Biochemist: A phenylalanine on a loop stands out at this site on UPF0102 protein A2Y22_02445, from Eubacteriales. The binder is an antibody Fv, numbered sequentially along each chain.

Target: MNKRKIGGEAEEVAAKYLESKGYKIVEKNYNCSFGEIDIIARKDGFFIFIEVKYRRDLSYGYPVEAVTYSKQKVIRKVATLYIKHKNLIFEKNFRFDVVGILGELEFPTISLIENAF

Starting design: VH: QVQLVQSGAEVKKPGASVKVSCKASGYNLTFYIISWVRQAPGQGIEWMGWIFYYSDKTNYAQKVQGRVTMTTDRSTSTAYMDLRSLRSDDTAVYYCARSEQPIITTSGKDEVEIVWGQGTTVTVSS VL: DVVMTQSPLSLPVTLGQPASISCRSSQSLVNGYGYTNLNWFQQRPGQSPRRLIYKVSNRDSGVPDRFSGSGSGTDFTLKISRVEAEDVGFYYCMQTTTRTYTFGGGTKVEIK

Predicted structure:
């Protein structure tokens, strides 16, 4: 199974998980010249930017532990552009969440870290 | 308010089949598992299997493997447990329960409250 | 399947006194991620089961703090620091570390 197809399946699993937790999905796979954000959602008055990390096994550590400071900076920059492009500058509550997915996607182990960075 | 409502009591003869339903109201089951357990009169609780509502992935207890089928109907938010080739020792109260599968988290609180059905008495007698 | 063995099978207790229930598994309940998925359930007479404890020691929502869990590997304990009349019933350990979940045989707690 190619890497792009697996990544899309993992993001769909994450989106369904987030919906089960009361998130309302606004957009998936937002891209700009600086990078990308996997999922954008709303919950509890927040606009939430979500990174999805998928691991088949623990060879590369727990999924949430793999978000580097460098990647965090990219995500913040892309989020800033998103806010401008969608005219959201008057929204007061923004945060960054991480969804870690581990194992087979048909029965995954999922963790959610709210306000991860 | 979240509820699981099960179908009514059944009386069956040995060799028949029974299909117990478990209908969710007040919430969607999409990313939860439905476990089925049973409890024979005066006995402990026995896990029979689970179904993951999102993917229809199932896993069954060894003791009932080959005789049980668990299914879902997404249009009605209902899970079913079908037990075949009934024997008198299948006489029990059957419960469904909704939960999340075990997850890994670094945030602390990571488990949603388990919701139980009211139970369905199945009596197998000649 | 993982076999879960509880002791004692019957536990008569005096109101206000502590109670302790043991559970042993046939194999380690630590998963590949370092978590131990050992749960404790209470079943009051005539009711559906209720989860008290998950992941060895975490109380479920609404569970009184007189209930506590401990243990590691294959040996686990549920303690009730001061037994109340409403604590009468059956207690079960259950492992969800493997995909085939298994319950212990149960412990009946009753007031003597």
């Amino acid at each position: 199974m190619n890497k792009r197809k697996i990544g899309g399946e993992a993001e769909e699993v994450a989106a369904k998980y987030l919906e089960s937790k009361g998130y309302k999905i606004v957009e998936k796979n937002y891209n700009c010249s600086f990078g990308e954000i996997d999922i954008i959602a709303r919950k509890d008055g927040f606009f939430i930017f979500i990174e999805v990390k998928y691991r088949r096994d623990l060879s590369y550590g727990y999924p949430v532990e793999a978000v580097t400071y460098s990647k965090q900076k990219v995500i913040r920059k892309v989020a800033t552009l998103y806010i401008k492009h969608k005219n959201l500058i008057f929204e007061k509550n923004f945060r960054f969440d991480v969804v870690g997915i581990l194992g087979e996607l048909e029965f995954p182990t999922i963790s959610l870290i709210e306000n991860a960075f | 308010q979240v509820q699981l409502v099960q179908s009514g009591a059944e009386v069956k003869k040995p060799g028949a089949s029974v299909k117990v339903s478990c209908k969710a109201s007040g919430y969607n089951l999409t990313f939860y598992i439905i476990s089925w357990v049973r409890q024979a009169p005066g006995q402990g609780i026995e896990w029979m299997g689970w179904i993951f509502y999102y993917s229809d992935k199932t896993n069954y207890a060894q003791k009932v493997q080959g005789r049980v089928t668990m299914t879902t109907d997404r249009s009605t938010s209902t899970a079913y447990m079908d037990l075949r080739s009934l024997r008198s020792d299948d006489t029990a109260v059957y419960y469904c329960a909704r939960s999340e599968q075990p997850i890994i988290t670094t945030s602390g609180k990571d488990e949603v409250e388990i919701v139980w059905g009211q139970g369905t008495t199945v009596t197998v007698s000649s | 399947d993982v076999v879960m063995t509880q002791s004692p099978l019957s536990l008569p207790v005096t109101l206000g006194q502590p109670a302790s229930i043991s559970c042993r598994s046939s194999q380690s309940l630590v998963n590949g991620y370092g978590y131990t998925n050992l749960n404790w359930f209470q079943q009051r007479p005539g009711q559906s089961p209720r989860r008290l404890i998950y992941k060895v020691s975490n109380r479920d929502s609404g569970v009184p703090d007189r209930f506590s869990g401990s243990g590691s590997g294959t040996d686990f304990t549920l303690k009730i620091s001061r037994v109340e009349a409403e604590d009468v019933g059956f207690y079960y350990c259950m492992q969800t570390t493997t995909r085939t979940y298994t319950f212990g045989g149960g412990t009946k707690v009753e007031i003597k």

Structural biologist: That is the target's Phe107, met by heavy-chain Ile33, Trp50 and Phe52. Nearby lie a helix bearing Tyr17 and a strand running through Ile110. All structures and binding effects here are computed, not measured.

Biochemist: With the start as the reference, do heavy-chain F52A and I104E with light-chain G34P favour complex formation?

Structural biologist: They strongly disfavour it in the prediction, and no reliable pose emerges. Heavy-chain Phe52 covers the target's Glu106 to Pro108, and Ile104 touches its Tyr62 and Thr109. Alanine and glutamate plausibly sacrifice that hydrophobic contact.

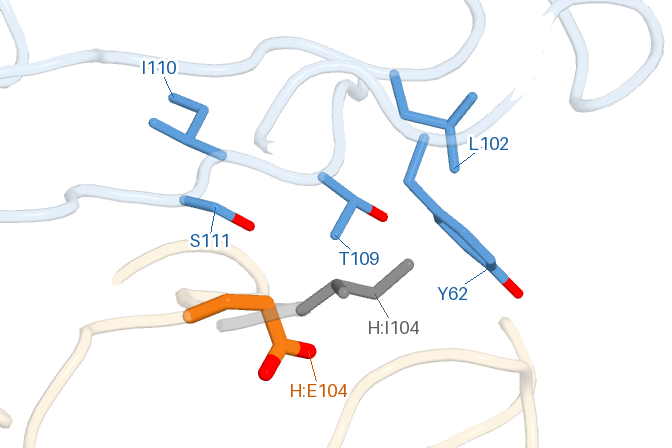
Heavy-chain I104E near target Tyr62 and Thr109, with the old side chain gray, the new orange and the target blue. Each close-up shows one of several predicted models, with close polar atoms joined by dashes; only those that persist from model to model count as bonds in the text.

Biochemist: Do heavy-chain F31Y, I33K and P102L improve binding?

Structural biologist: No, predicted binding is far worse, with no dependable pose. Heavy-chain Phe31 sits against the target's Val13, Lys16, Tyr17 and Ile110, and Ile33 against its Phe107. A hydroxyl or a charge may suit these greasy spots poorly.

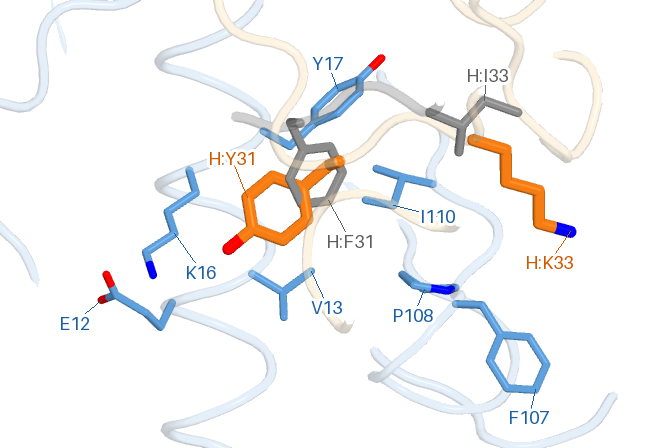
Heavy-chain F31Y and I33K with target Val13, Tyr17 and Phe107.

Biochemist: Are heavy-chain Y32A, Q101R and P102T deleterious?

Structural biologist: No, they are predicted to be advantageous, and become the reference. In CDR-H3, Arg101 keeps glutamine's contacts with the target's Phe107 and Pro108, adding hydrogen bonds to Thr109 and, backbone to backbone, Ile110. Thr102 reaches the target's Tyr17, while Ala32 gives up only a glancing contact. Removing proline may help the loop pair with the strand, though no edit is isolated.

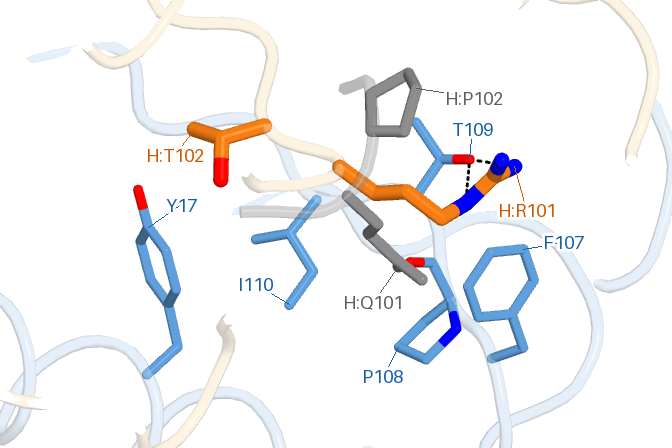
Heavy-chain Q101R and P102T with target Tyr17, Phe107, Thr109 and Ile110.

Biochemist: Is association favoured by heavy-chain F52L and T102L with light-chain G32Y?

Structural biologist: It is heavily disfavoured in the model, which finds no convincing pose. The leucines replace a ring on the target's Phe107 and a small residue beside its Tyr17. Tyrosine may also crowd the target's Leu58 and Tyr62, which glycine only grazes.

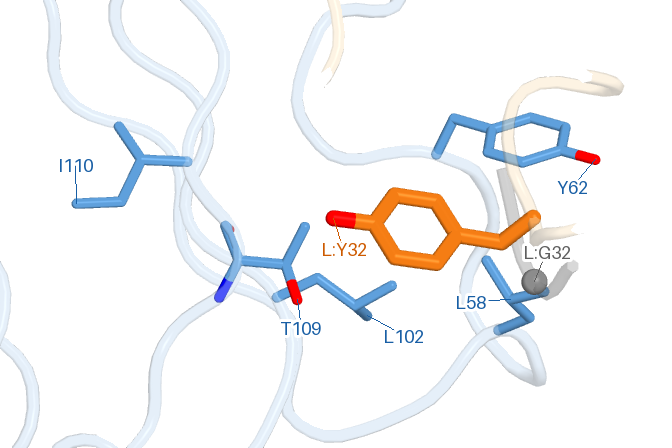
Light-chain G32Y near target Leu58 and Tyr62.

Biochemist: Is binding improved by heavy-chain T102S and light-chain Y33F?

Structural biologist: Yes, by prediction, and this is the new reference. Heavy-chain Ser102 hydrogen-bonds to the target's Tyr17 and touches Ile110. Light-chain Phe33 leaves the target's Tyr62 and settles against Val64, Gly100 to Leu102 and Thr109 to Ser111, probably because a ring without a hydroxyl is easier to bury. Heavy-chain Thr105 also gains backbone pairing with the target's Leu112.

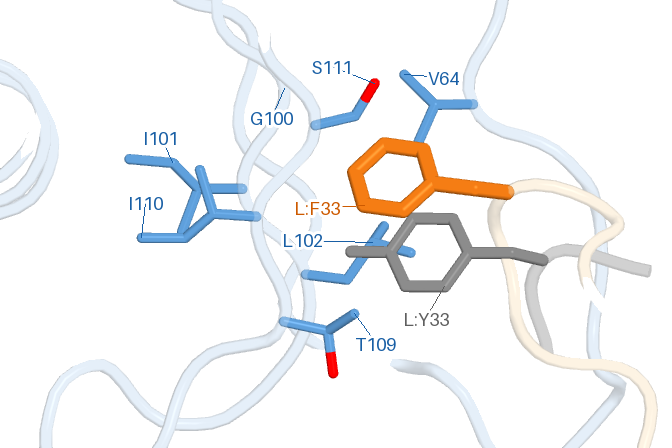
Light-chain Y33F with target Val64, Gly100, Leu102 and Ile110.

Biochemist: Do heavy-chain Y27E and F31D with light-chain G32D harm binding?

Structural biologist: Yes, severely in the prediction, leaving no trustworthy pose. Heavy-chain Asp31 replaces the ring on the target's helix, and light-chain Asp32 brings charge near its Leu58 and Pro63. Stripping water from those carboxylates would probably be costly.

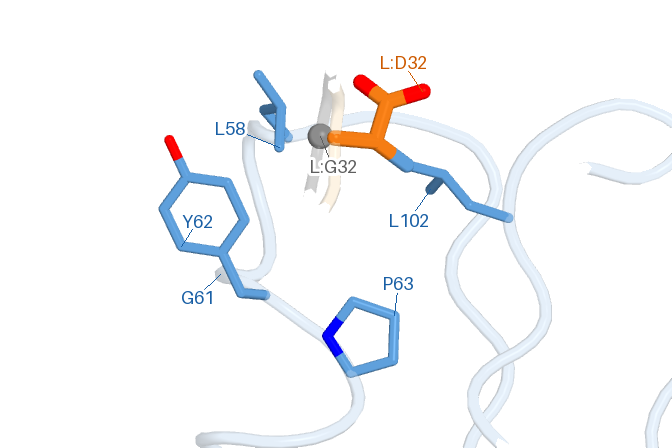
Light-chain G32D near target Leu58, Tyr62 and Pro63.

Biochemist: Do heavy-chain N28Q, S55K and R101D favour the complex?

Structural biologist: They are computed to disfavour it greatly. Gln28 still touches the target's Ser20, but Lys55 loses serine's hydrogen bond to the Glu106 backbone. Asp101 gives up all of arginine's hold on the target's Phe107, Thr109 and Ile110, likely the larger loss.

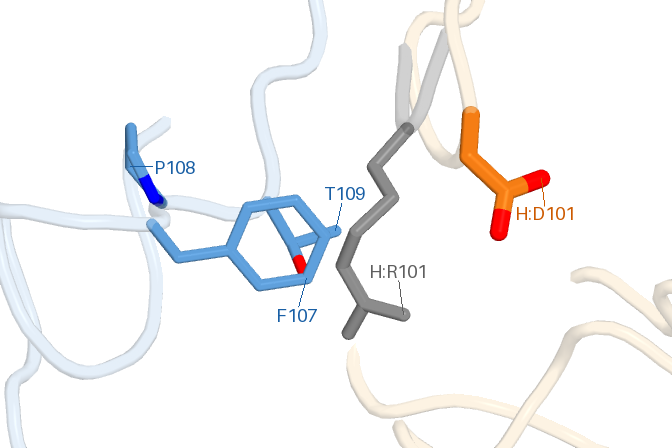
Heavy-chain R101D with target Phe107, Pro108 and Thr109.

Biochemist: Do heavy-chain T30Y and Y54F with light-chain R99Q strengthen binding?

Structural biologist: No, modelled binding is worse. Heavy-chain Phe54 keeps the target's Val13 and Lys16, but positions 28 and 30 both lose its Ser20. Light-chain Gln99 still touches the target's Phe107 but cannot form arginine's salt bridge to Glu104. Either loss could contribute.

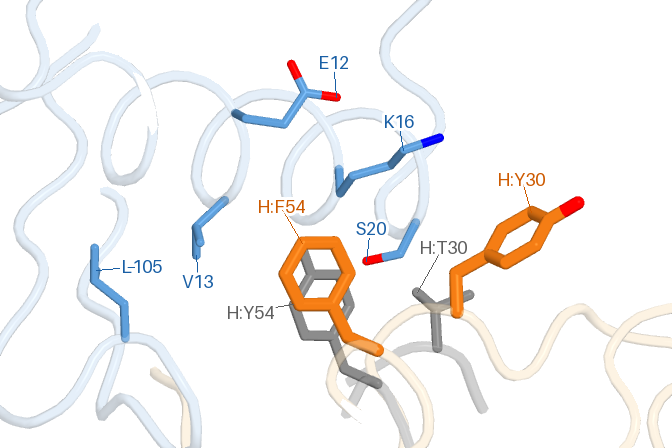
Heavy-chain Y54F and T30Y with target Val13, Lys16 and Ser20.

Biochemist: Is heavy-chain F31L with light-chain N31H and F33L detrimental?

Structural biologist: Yes, very much so by prediction, and the pose becomes uncertain. Both phenylalanines make broad contacts, one on the target's helix and one across its strands. Leucine is hydrophobic too, but may lack the flat surface needed.

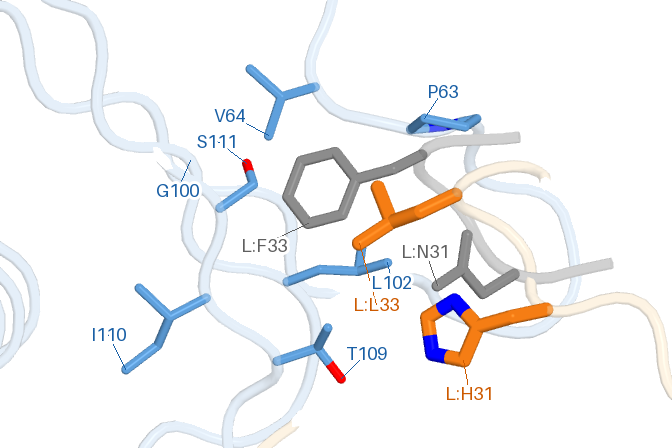
Light-chain F33L and N31H with target Pro63, Leu102 and Thr109.

Biochemist: Is complex formation favoured by heavy-chain S102W and I103T?

Structural biologist: It is predicted to be strongly disfavoured. Trp102 reaches the target's Lys21 but loses serine's hydrogen bond to Tyr17. Thr103 keeps its backbone bonds to the target's Ile110 and Leu112 but no longer rests on Ser111. Extra bulk seems a poor trade for those contacts.

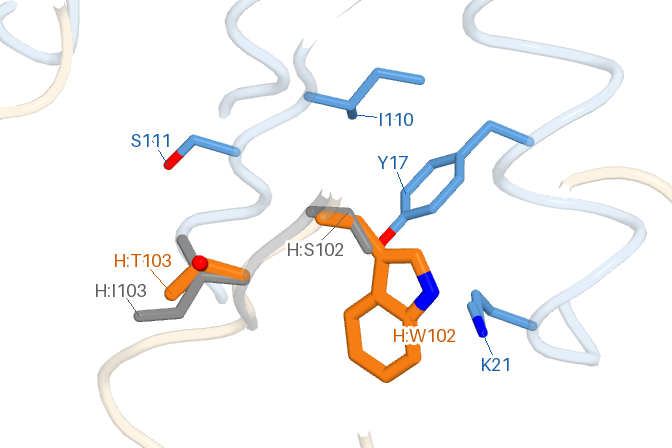
Heavy-chain I103T and S102W with target Tyr17, Lys21 and Ser111.

Biochemist: Do heavy-chain Y53R, T105I and E111T improve binding?

Structural biologist: Yes, in the prediction, and they carry forward as the reference. Ile105 keeps threonine's backbone bond to the target's Leu112, loses the one to Glu114 and gains contact with Ile113. That hydrophobic match may explain the gain. Arg53 stays off the target and Thr111 only brushes its Lys21, so contacts say little about their share.

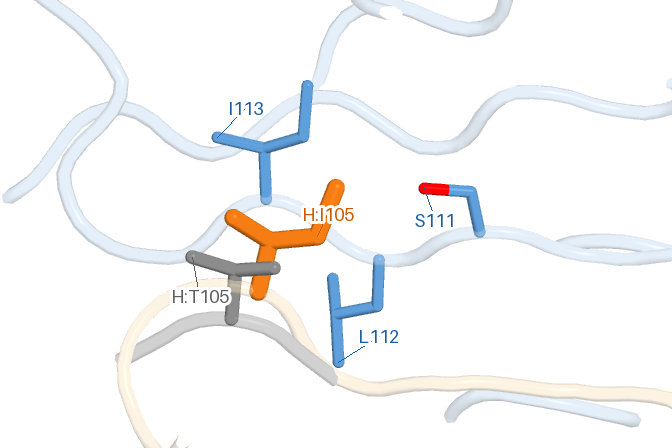
Heavy-chain T105I with target Ser111, Leu112 and Ile113.

Biochemist: Are heavy-chain F31V, S102N and I103W deleterious?

Structural biologist: Yes, the predicted penalty is large, and no credible pose remains. Valine offers the target's helix less surface than phenylalanine, while asparagine and tryptophan may crowd the place where CDR-H3 meets its Tyr17 and Ser111.

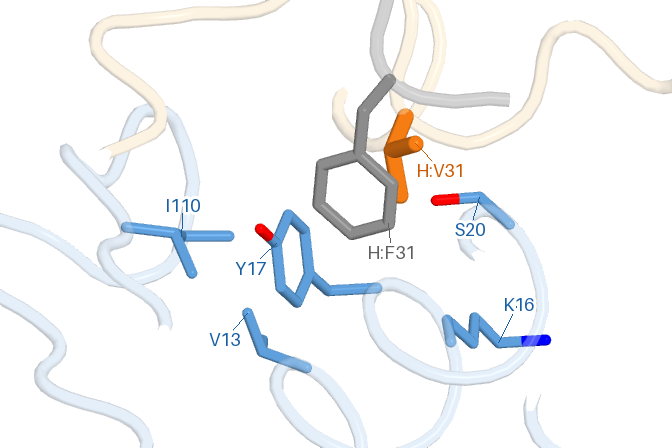
Heavy-chain F31V with target Val13, Lys16 and Tyr17.

Biochemist: Do heavy-chain F52Y, R101S and I103H favour association?

Structural biologist: They sharply disfavour it in the model. Ser101 retains arginine's contacts, but Tyr52 and Lys57 lose the target's Glu106, and His103 loses its Ser111. Heavy-chain Arg98 also lies near the target's Lys21, a possible repulsion. These modest shifts only partly explain so large a drop.

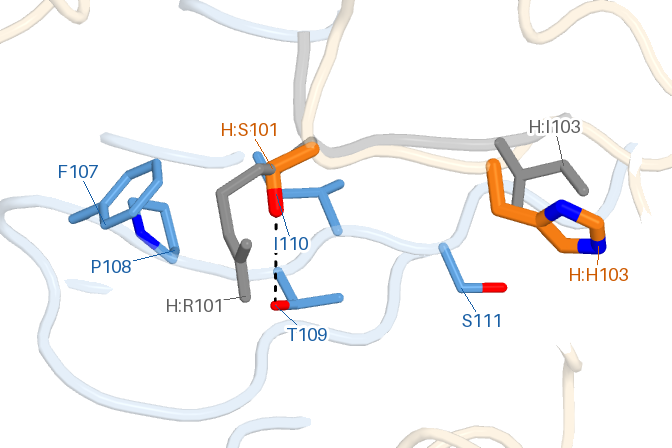
Heavy-chain I103H and R101S with target Phe107, Thr109 and Ser111.

Biochemist: Do heavy-chain F52Y and S102T with light-chain F33Y help binding?

Structural biologist: No, it is expected to weaken. Heavy-chain Tyr52 keeps phenylalanine's contacts, but Thr102 loses the hydrogen bond to the target's Tyr17. Light-chain Tyr33 hydrogen-bonds to the target's Thr109, yet shifts from Gly100, Ile101, Ile110 and Ser111 toward Leu58 and Tyr62. That fits the idea that its hydroxyl resists burial.

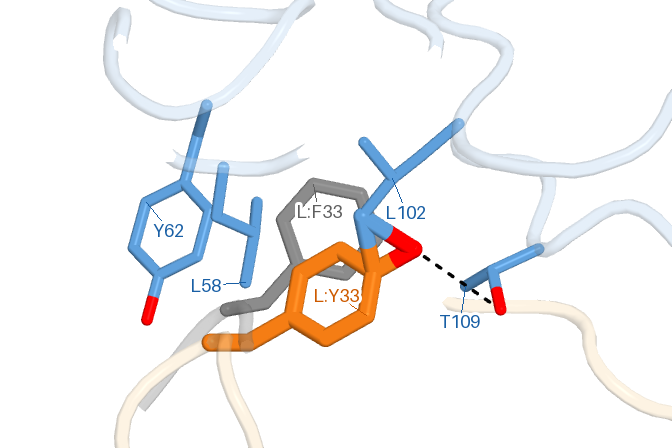
Light-chain F33Y with target Leu58, Tyr62 and Thr109, the old binder laid onto the new pose.

Biochemist: Are heavy-chain E100W and R101N with light-chain Y101Q damaging?

Structural biologist: Yes, badly so by prediction, with no secure pose. Tryptophan removes heavy-chain Glu100's salt bridge to the target's Lys21, and asparagine shortens the side chain lying on its Phe107. Both could matter, whereas light-chain Tyr101 hardly touches the target.

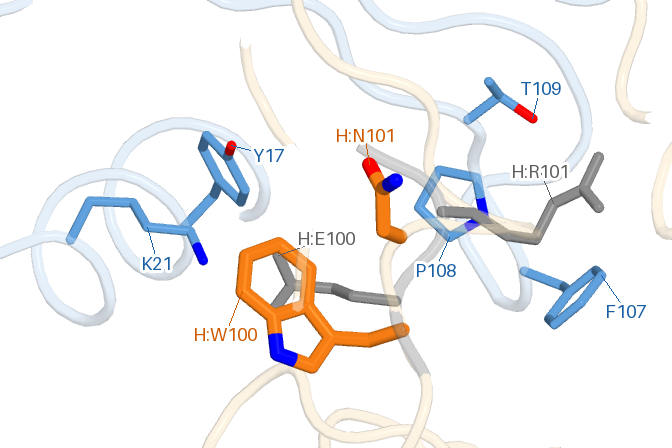
Heavy-chain R101N and E100W with target Lys21 and Phe107, the variant laid onto the earlier design's pose.

Biochemist: Is the complex favoured by heavy-chain N28P and light-chain F33G?

Structural biologist: It is greatly disfavoured in the computation. Proline loses the target's Ser20. Glycine abandons the ring's whole patch on the strands and merely skims the target's Tyr60 and Gly61, probably the greater cost.

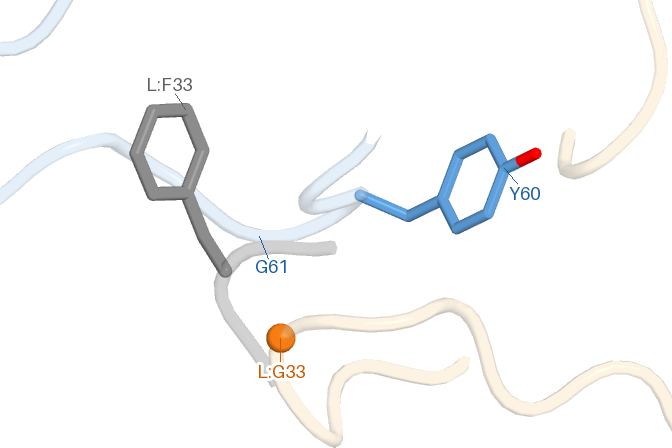
Light-chain F33G with target Tyr60 and Gly61, the old binder laid onto the new pose.

Biochemist: Do heavy-chain Y54W and I105V with light-chain F33I improve binding?

Structural biologist: No, predicted binding is worse. Heavy-chain Trp54 adds a hydrogen bond to the target's Leu105 backbone, and Val105 keeps isoleucine's contacts. Light-chain Ile33, however, reaches only the target's Leu102 and Thr109, suggesting it underfills the patch.

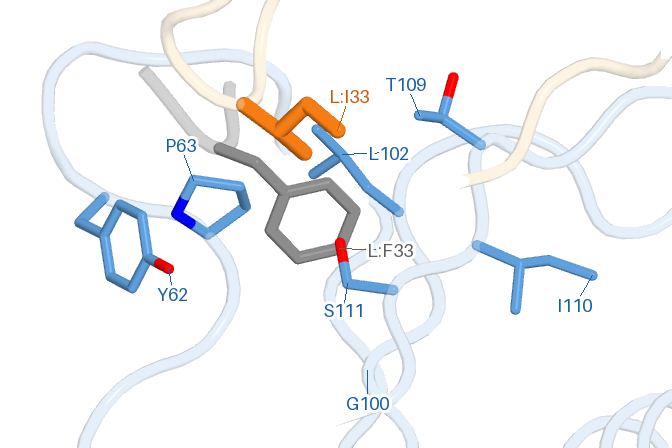
Light-chain F33I with target Gly100, Leu102, Thr109 and Ile110.

Biochemist: Which design is best overall?

Structural biologist: The reference from step 11, predicted to bind far better than the start, with a confidently modelled interface. It carries heavy-chain Y32A, Y53R, Q101R, P102S, T105I and E111T, and light-chain Y33F.

Final design: VH: QVQLVQSGAEVKKPGASVKVSCKASGYNLTFAIISWVRQAPGQGIEWMGWIFRYSDKTNYAQKVQGRVTMTTDRSTSTAYMDLRSLRSDDTAVYYCARSERSIIITSGKDTVEIVWGQGTTVTVSS VL: DVVMTQSPLSLPVTLGQPASISCRSSQSLVNGFGYTNLNWFQQRPGQSPRRLIYKVSNRDSGVPDRFSGSGSGTDFTLKISRVEAEDVGFYYCMQTTTRTYTFGGGTKVEIK

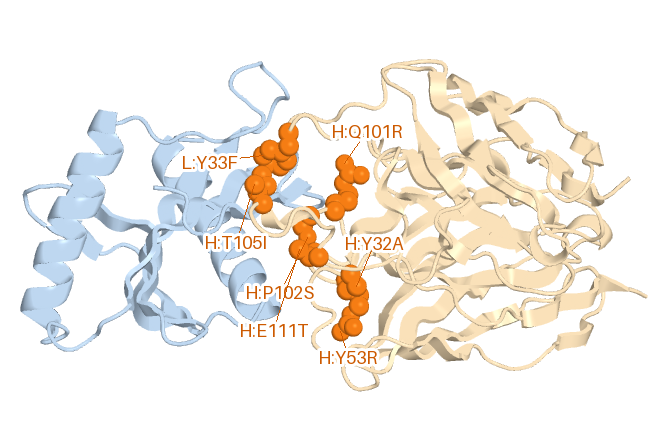
The final complex, with the target pale blue, the binder pale orange and side chains that differ from the start as orange spheres.

Biochemist: So what does this target want?

Structural biologist: Since edits come in groups, individual preferences are inferences. The predictions favour phenylalanine at light-chain 33 on the target's strands, at heavy-chain 31 on its helix, and at heavy-chain 52, joining Ile33 and Trp50 around the target's Phe107.

They also favour CDR-H3 pairing backbone to backbone with the target's Ile110 and Leu112. Along that heavy-chain loop, they prefer Glu100 for the target's Lys21, Arg101 over its Phe107, a small Ser102 bonding to its Tyr17, and hydrophobic residues at 103 and 105 against its Ser111 and Ile113.

They argue against shrinking or hydroxylating those three phenylalanines, adding bulk at heavy-chain 102 or light-chain 32, and placing charges on the hydrophobic patches.